# Editing a minibinder against a bacterial DNA methyltransferase

The surface this binder covers, on a bacterial methylated-DNA--protein-cysteine methyltransferase, combines an alanine-rich helical patch with projecting arginines, a few aromatic rings and several loops. The binder is a 92-residue minibinder. Every structure and binding outcome here is computed rather than measured.

Target sequence: MTLAFTTFPSPVGDLRLVASDAGLVAILWQDDDPARVPLARAEERPDHPVLRETARQLAAYFARTLDRFDLPLDFRGTDFQRSVWAALLAIPFGETRSYGEIARAIGRPSASRAVGAANGRNPISIVAPCHRVIGSTGALTGFAGGIAAKRYLLELEGQTNLL

Starting binder: GVELTLEVIIKFEELKYAIPIDPKLEKDVETPEIEKLEDGSFRVIVRMVEPPEDVGNPDVREDIYTFMREYAKTALKKLLESKGIKVPGKNQ

Predicted starting complex, target first:
């Protein structure tokens, strides 16, 4: 199945939205490492219904009129990765978790390094809120979008004393 | 205990993709061995010594190796910066 993509301009750079027939496959950062989320070739289809709805919800999120996404998601990864990404979806808007807290939530309390790696390989940035996972000291680590983008998203969500 | 070893070849331009790592997660990872290669890339050897995370689980092990690859990039970036070499950054 051919993937569809469109570009969404945002305060954190141009985001590349990628969809399949089953749902949203990726939200990639501007200048994202192509090895971070390897995807099959996609064709530009801005009218794809999942991409249009994703763009609408992202616009509302950045305008601070939406705090919960409701989109069909097509997560592609190992069972472990998908368990981590599912745990991200449970983090409410305006809250944060440590890598250890995510590891405990998925029943693997000794797997913080693997959780950190899976968080950094999150294919659907922002919607699966990897930016809400922070280091044990409050450090803005493990985030593929860069420190500036992570700080921006956390501040948008009400965090004020970020490192 | 279990000892994991990863050898990775890193191109200088890939360092813009380095993802910062929480220092607490570096526990039990030895200082990497780093060698500059003739073509300007770097061979980095990362060794991680137990105590174990679920390393017997293949899916977890793959993400442990992903962590080690990120650590290799981060360690190389820090080394080059300590020598006054300007390293490309993403939004940094």

At the start, the binder's third helix lies across target F80, Q81, A114 and A117, while a binder loop follows target G142 to A144. Between them, target R113 meets binder L25, K27, M48, E53 and F67. Each round edits the current lead, meaning the best design so far, and is judged against it.

Round 1. Q: What is the verdict on K27W? A: Strongly detrimental, by prediction. Binder K27 sits in a loop and hydrogen bonds to target R113 through its backbone. Tryptophan has the same backbone atoms, yet the variant cannot be placed reliably on the target. The bulky ring may disturb the loop shape that presents this bond.

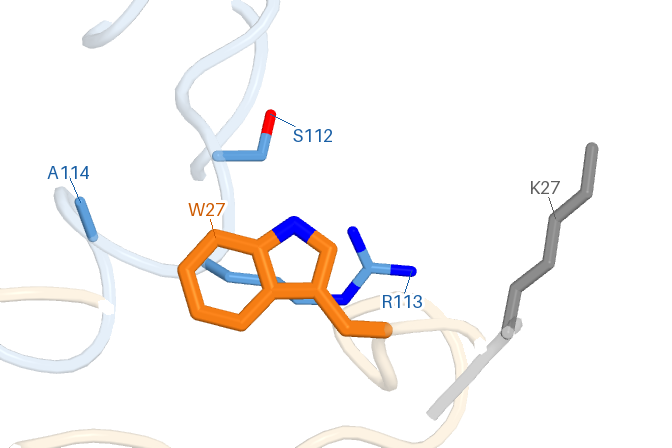
K27W overlaid on the earlier pose near target S112, R113 and A114, with the old side chain gray, the new one orange and target residues blue. In every panel, a dashed line is a polar contact in that particular model; the text goes by what most predictions agree on, which may be fewer bonds.

Round 2. Q: If the current lead acquires V29E and E53A, which way does binding move? A: Most likely far downward in the model. Binder V29, in a loop, has no lasting target contact, but E53 in the second helix rests on target S110 and A111 and holds R113 by a salt bridge and a hydrogen bond. No convincing complex remains. Stripping away that carboxylate is a plausible cause, though the two edits are not separated.

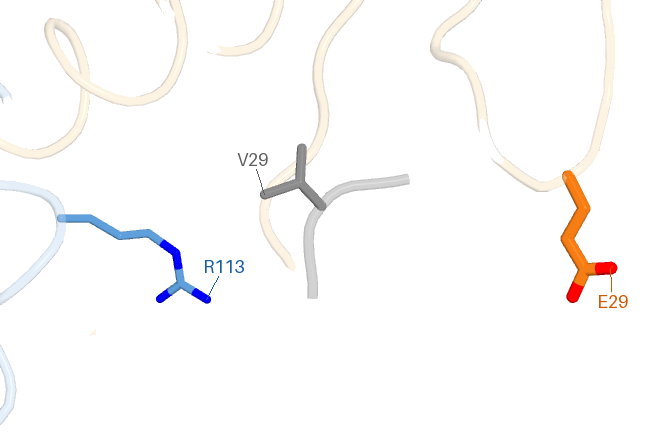
V29E overlaid on the earlier pose, with target R113.

Round 3. Q: Could L25Y with K90H weaken the interaction? A: Yes, it is predicted to weaken greatly. Both are binder loop positions: L25 nestles against target Y99, S112 and R113, and K90 hydrogen bonds to the backbone of target A144. The variant's placement is uncertain. Tyrosine may crowd the first site, or the shorter histidine may fall short at the second.

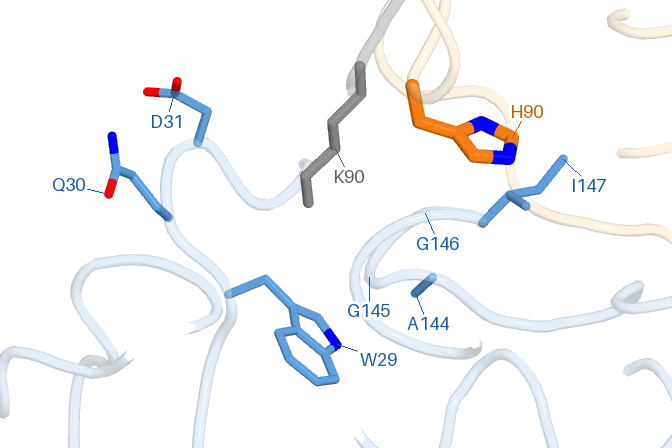
K90H overlaid on the earlier pose, near target D31, A144 and G145.

Round 4. Q: True or false: D59W costs the binder some of its binding. A: True, and the predicted loss is large. Binder D59, in the third helix, leans on target T78 and lies near the similarly negative D79. Removing that repulsion looks attractive, but with tryptophan no dependable binding arrangement emerges. A small polar side chain may suit this spot better than a large ring.

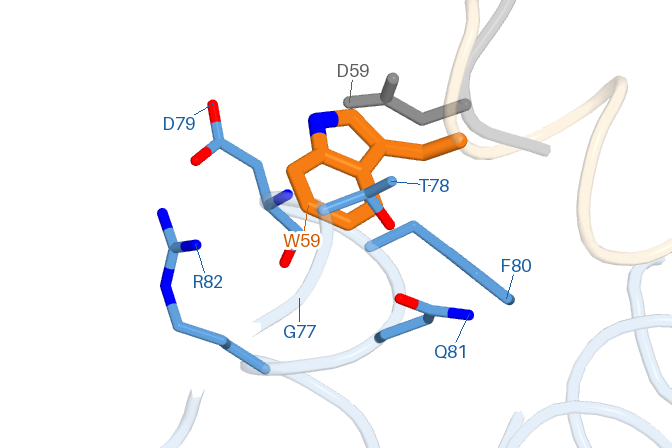
D59W overlaid on the earlier pose, beside target T78, D79 and F80.

Round 5. Q: Tighter or looser binding after N57D and E62K? A: Tighter, the prediction says. Binder loop residue N57 only grazes target R108, whereas the similarly sized but negative D57 forms a salt bridge with it. In the third helix, E62 has no regular partner and K62 just brushes target T78. Binder E53 also loses its contact with target S110. The salt bridge is an appealing explanation, but neither edit is tested alone. Both are carried forward.

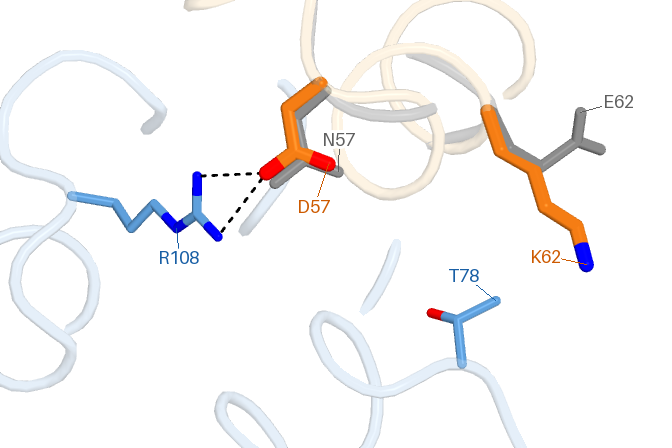
N57D and E62K, with target R108 and T78.

Round 6. Q: Do D28E and D59M compromise recognition of the target? A: Yes, predicted recognition suffers badly. Binder D28 is a loop residue at the fringe of target R113, and D59 rests on target T78. With both lengthened, the binder has no clear position. This is another loss on replacing D59, although the extra methylene at position 28 could also matter.

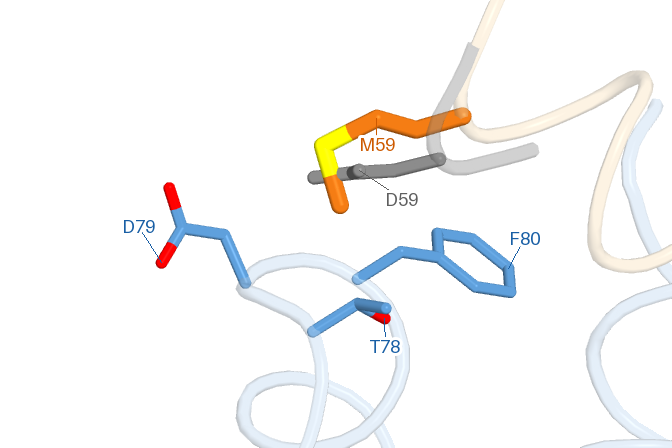
D59M beside target T78, D79 and F80.

Round 7. Q: What is the verdict on Y17N with I21N? A: Highly detrimental in the model. Binder Y17, in the first helix, lies against target D33, while loop residue I21 skims target T141. Two asparagines remove much of the nonpolar surface here, and no trustworthy complex results. The damage could lie at the interface or in the binder's own packing.

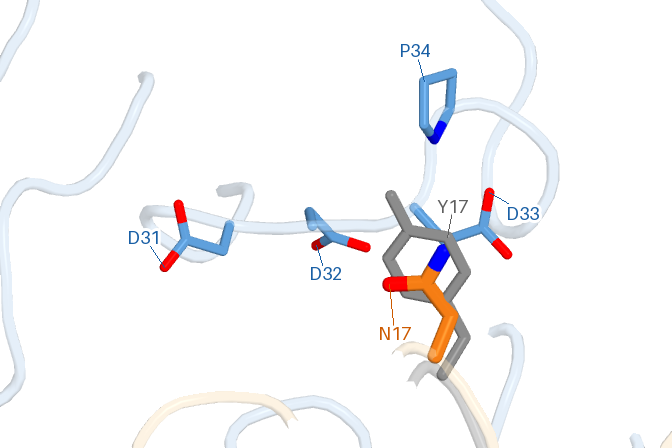
Y17N next to the target stretch from D31 to P34.

Round 8. Q: Suppose the current lead takes on D63W and I64R: where does binding go? A: Sharply downward, by prediction. In the third helix, binder D63 hydrogen bonds to target Q81 and touches F80 and A114, while binder I64 also meets A114. W63 spreads over more of the target, reaching A117, A118 and R121, and bonds to T78 instead of Q81. R64 bonds to the backbone of target S110. The binder shifts, however, and its I19, P20 and D22 lose contacts with target A144 and T141. Local gains seem to come at the expense of the overall fit.

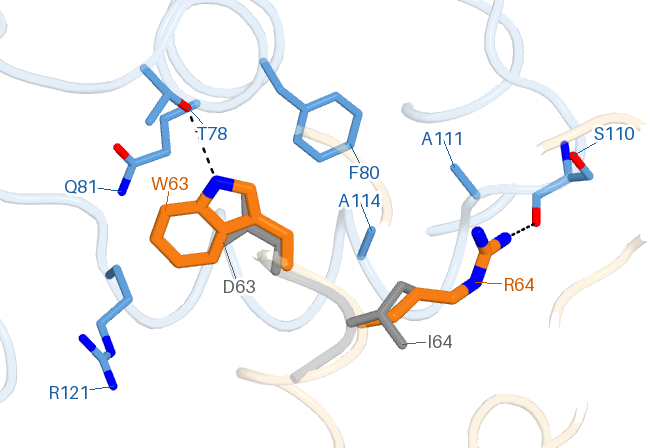
D63W and I64R among target T78, F80, Q81, S110, A114 and R121.

Round 9. Q: Could L25Y alone weaken the interaction? A: Yes, a severe weakening is predicted. In the current lead, binder L25 fits against target S112 and R113, and its backbone hydrogen bonds to R113. Tyrosine leaves the complex poorly defined, so it does harm even without its round 3 partner, K90H. Its long, rigid ring probably fits this loop site less well than leucine.

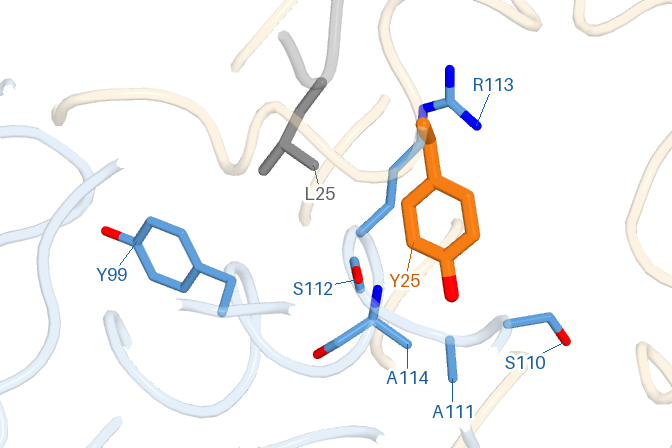
L25Y overlaid on the earlier pose, near target Y99, S112 and R113.

Round 10. Q: True or false: E53F sacrifices some binding. A: True, much of the modelled binding is lost. Binder E53 touches target A111, pairs with the charge of R113 and hydrogen bonds to that arginine's backbone. A phenyl ring can make neither polar link, and the variant finds no reliable seat. Together with round 2, this suggests that the polar end of glutamate matters here.

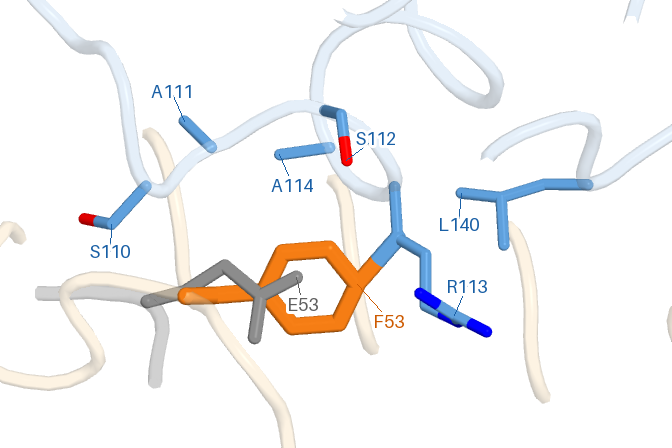
E53F with target S110, A111 and R113.

Round 11. Q: Tighter or looser after Y17L? A: Far looser, as computed. Binder Y17 lies against target D33, and with leucine there the model cannot settle on a complex. Leucine is hydrophobic, yet it fares poorly, as the asparagine-containing pair does in round 7. The position may need tyrosine's reach, flat ring or hydroxyl.

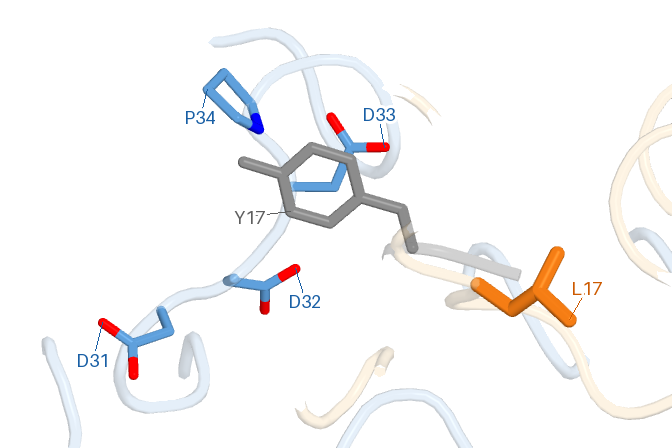
Y17L beside target D32, D33 and P34.

Round 12. Q: Do D63H and F67Q compromise recognition? A: Yes, severely, according to the prediction. These third-helix edits replace the binder carboxylate that bonds to target Q81 and the ring that lies against target R113. No credible docking remains. Either change could be responsible, and this pair cannot tell them apart.

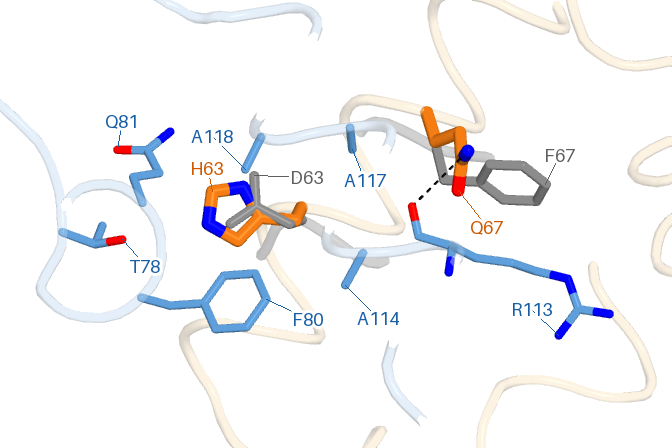
D63H and F67Q with target F80, Q81, R113 and A114.

Round 13. Q: And the verdict on F67A? A: Very detrimental to predicted binding. Binder F67 offers a broad face to target R113, and alanine cuts it back to a methyl group, leaving the binder's position unresolved. Since the variant with glutamine also fares badly, the ring likely supports the arginine, the neighboring binder structure, or both.

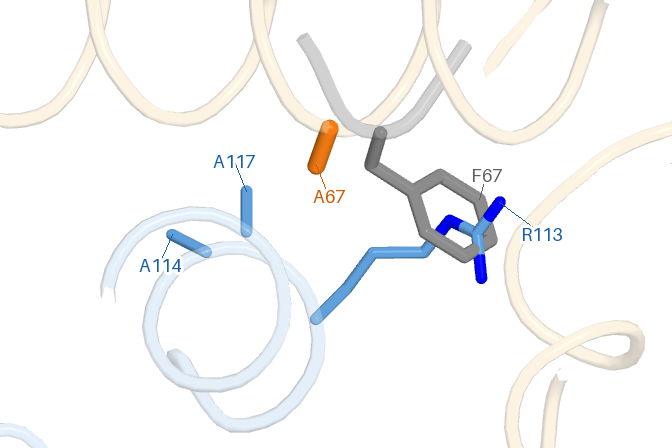
F67A near target R113, A114 and A117.

Round 14. Q: If the current lead picks up D28L, which direction does binding take? A: A steep drop is expected. Binder D28 makes only glancing contact with target R113, yet the leucine variant yields no well-defined complex. The contacts do not explain so large an effect. Aspartate may help shape the loop, which would also fit the loss in round 6, where glutamate keeps the charge.

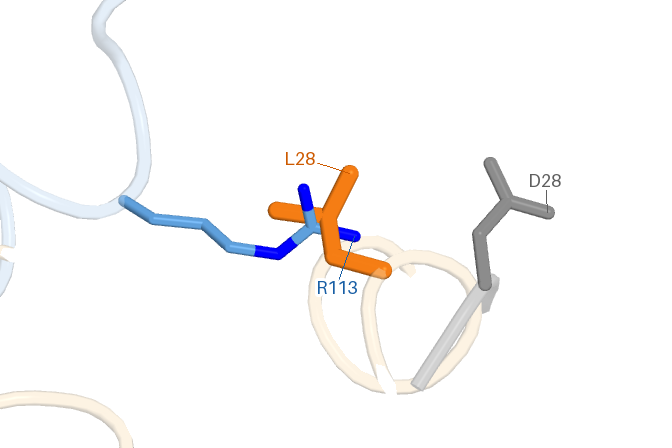
D28L overlaid on the earlier pose, with target R113.

Round 15. Q: Could D63E weaken the interaction? A: Unlikely; it is predicted to strengthen it. Binder E63 keeps aspartate's hydrogen bond to target Q81 and its contacts with F80 and A114. It adds packing against target Q81 and A118, plus a hydrogen bond to the A118 backbone. Elsewhere, binder L25 regains contact with target Y99. One more methylene appears to extend the side chain's reach while preserving its chemistry. The edit joins the current lead.

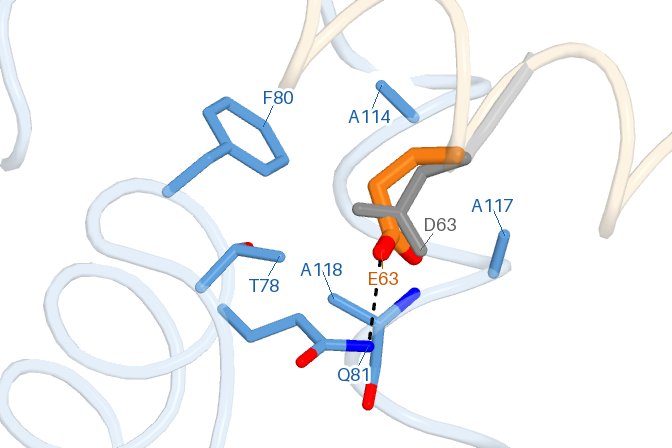
D63E among target F80, Q81, A114 and A118.

Round 16. Q: True or false: P52N costs the binder some binding. A: False; it gains predicted binding. Binder P52, in the second helix, hydrogen bonds through its backbone to target S110, while N52 has no persistent target contact. Other partners change: binder D54 now bonds to target S110, binder E50 takes over the salt bridge to target R113 from E53, and binder D22 meets target Y99. Binder E53 and I64 lose their packing against target A111 and A114, respectively. The benefit seems indirect, perhaps because removing proline lets the backbone adjust. The edit is kept.

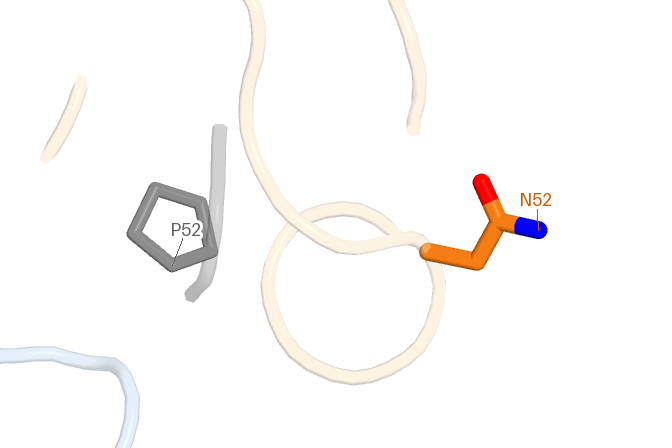
P52N, with the old binder overlaid on the new pose and no target residue near enough to draw.

Round 17. Q: Tighter or looser after D59H and K90H? A: Looser, by prediction. Binder H59 still touches target T78 but lacks the hydrogen bond that D59 now makes to the target D79 backbone. Binder H90 trades lysine's bond to the target A144 backbone for one to the D31 backbone. Binder D54 exchanges its bond to target S110 for a salt bridge with R108, and binder K73 pairs with target D33. The new links apparently do not repay the lost ones, though the blame cannot be assigned to one edit.

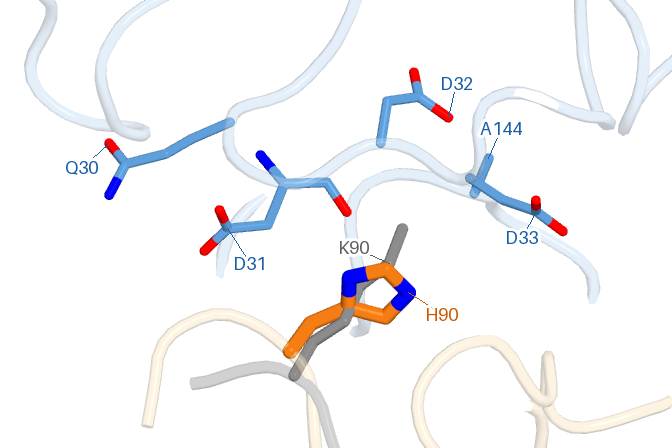
K90H with target D31, D33 and A144.

Round 18. Q: Do P20Q and E63I compromise recognition? A: Yes, modelled recognition falls a long way. In the binder loop, Q20 retains proline's contact with target T141 and its backbone bond to G142. Binder I63 covers the same patch as glutamate, plus target A117, but cannot hydrogen bond to Q81 or A118. Binder I19 and T66 lose touch with target F143 and A117, respectively, while binder K73 gains a salt bridge to target D33. The missing hydrogen bonds are a plausible cause, but a more flexible loop could contribute.

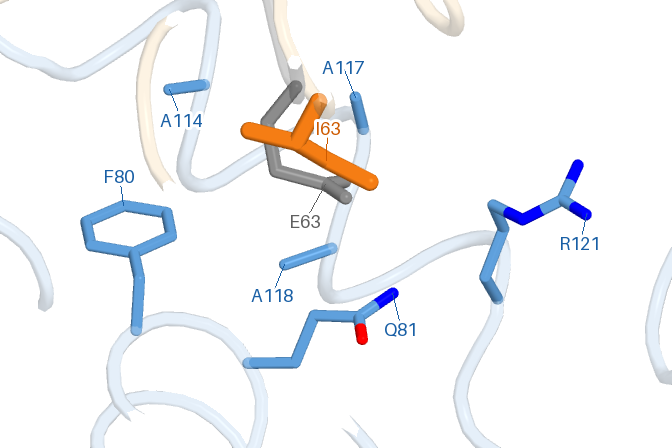
E63I among target F80, Q81, A114, A117 and A118.

The best design overall is the one from round 16. It carries P52N, N57D, E62K and D63E, has a confidently modelled interface, and is predicted to bind far better than the start.

Final binder: GVELTLEVIIKFEELKYAIPIDPKLEKDVETPEIEKLEDGSFRVIVRMVEPNEDVGDPDVRKEIYTFMREYAKTALKKLLESKGIKVPGKNQ

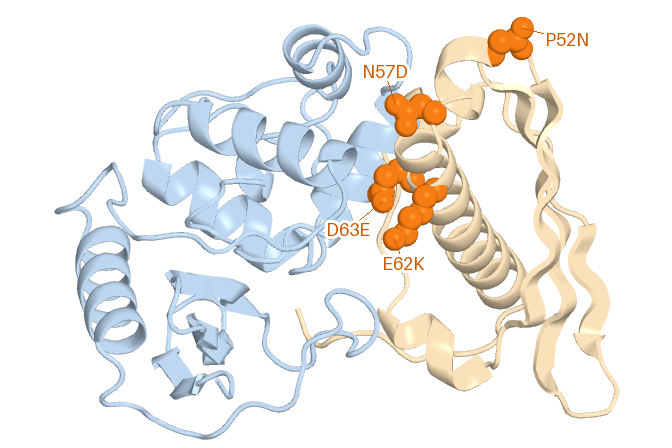
The whole final complex, with the target pale blue, the binder pale orange and side chains that differ from the start as orange spheres.

The predictions favor a binder that surrounds target R113 with both packing and polar partners: leucine at binder position 25, phenylalanine at 67, glutamates at 50 and 53, and backbone hydrogen bonds from 25 and 27. On the target patch formed by F80, Q81, A114 and A118, they favor glutamate at binder position 63, which both packs and hydrogen bonds. They also favor asparagine over proline at 52, and the pair of D57 and K62, which puts a negative charge beside target R108.

Around that center, the preferred design keeps binder Y17 against target D33, the small D59 against target T78, and binder I19, P20 and K90 along the target loop from T141 to A144. The predictions argue against large aromatic replacements at binder positions 25, 27, 53 and 59, against removing the rings at 17 and 67, and against leucine at 28. Paired edits that give up the carboxylate at 63 also fare poorly, even when the new side chain touches more of the target.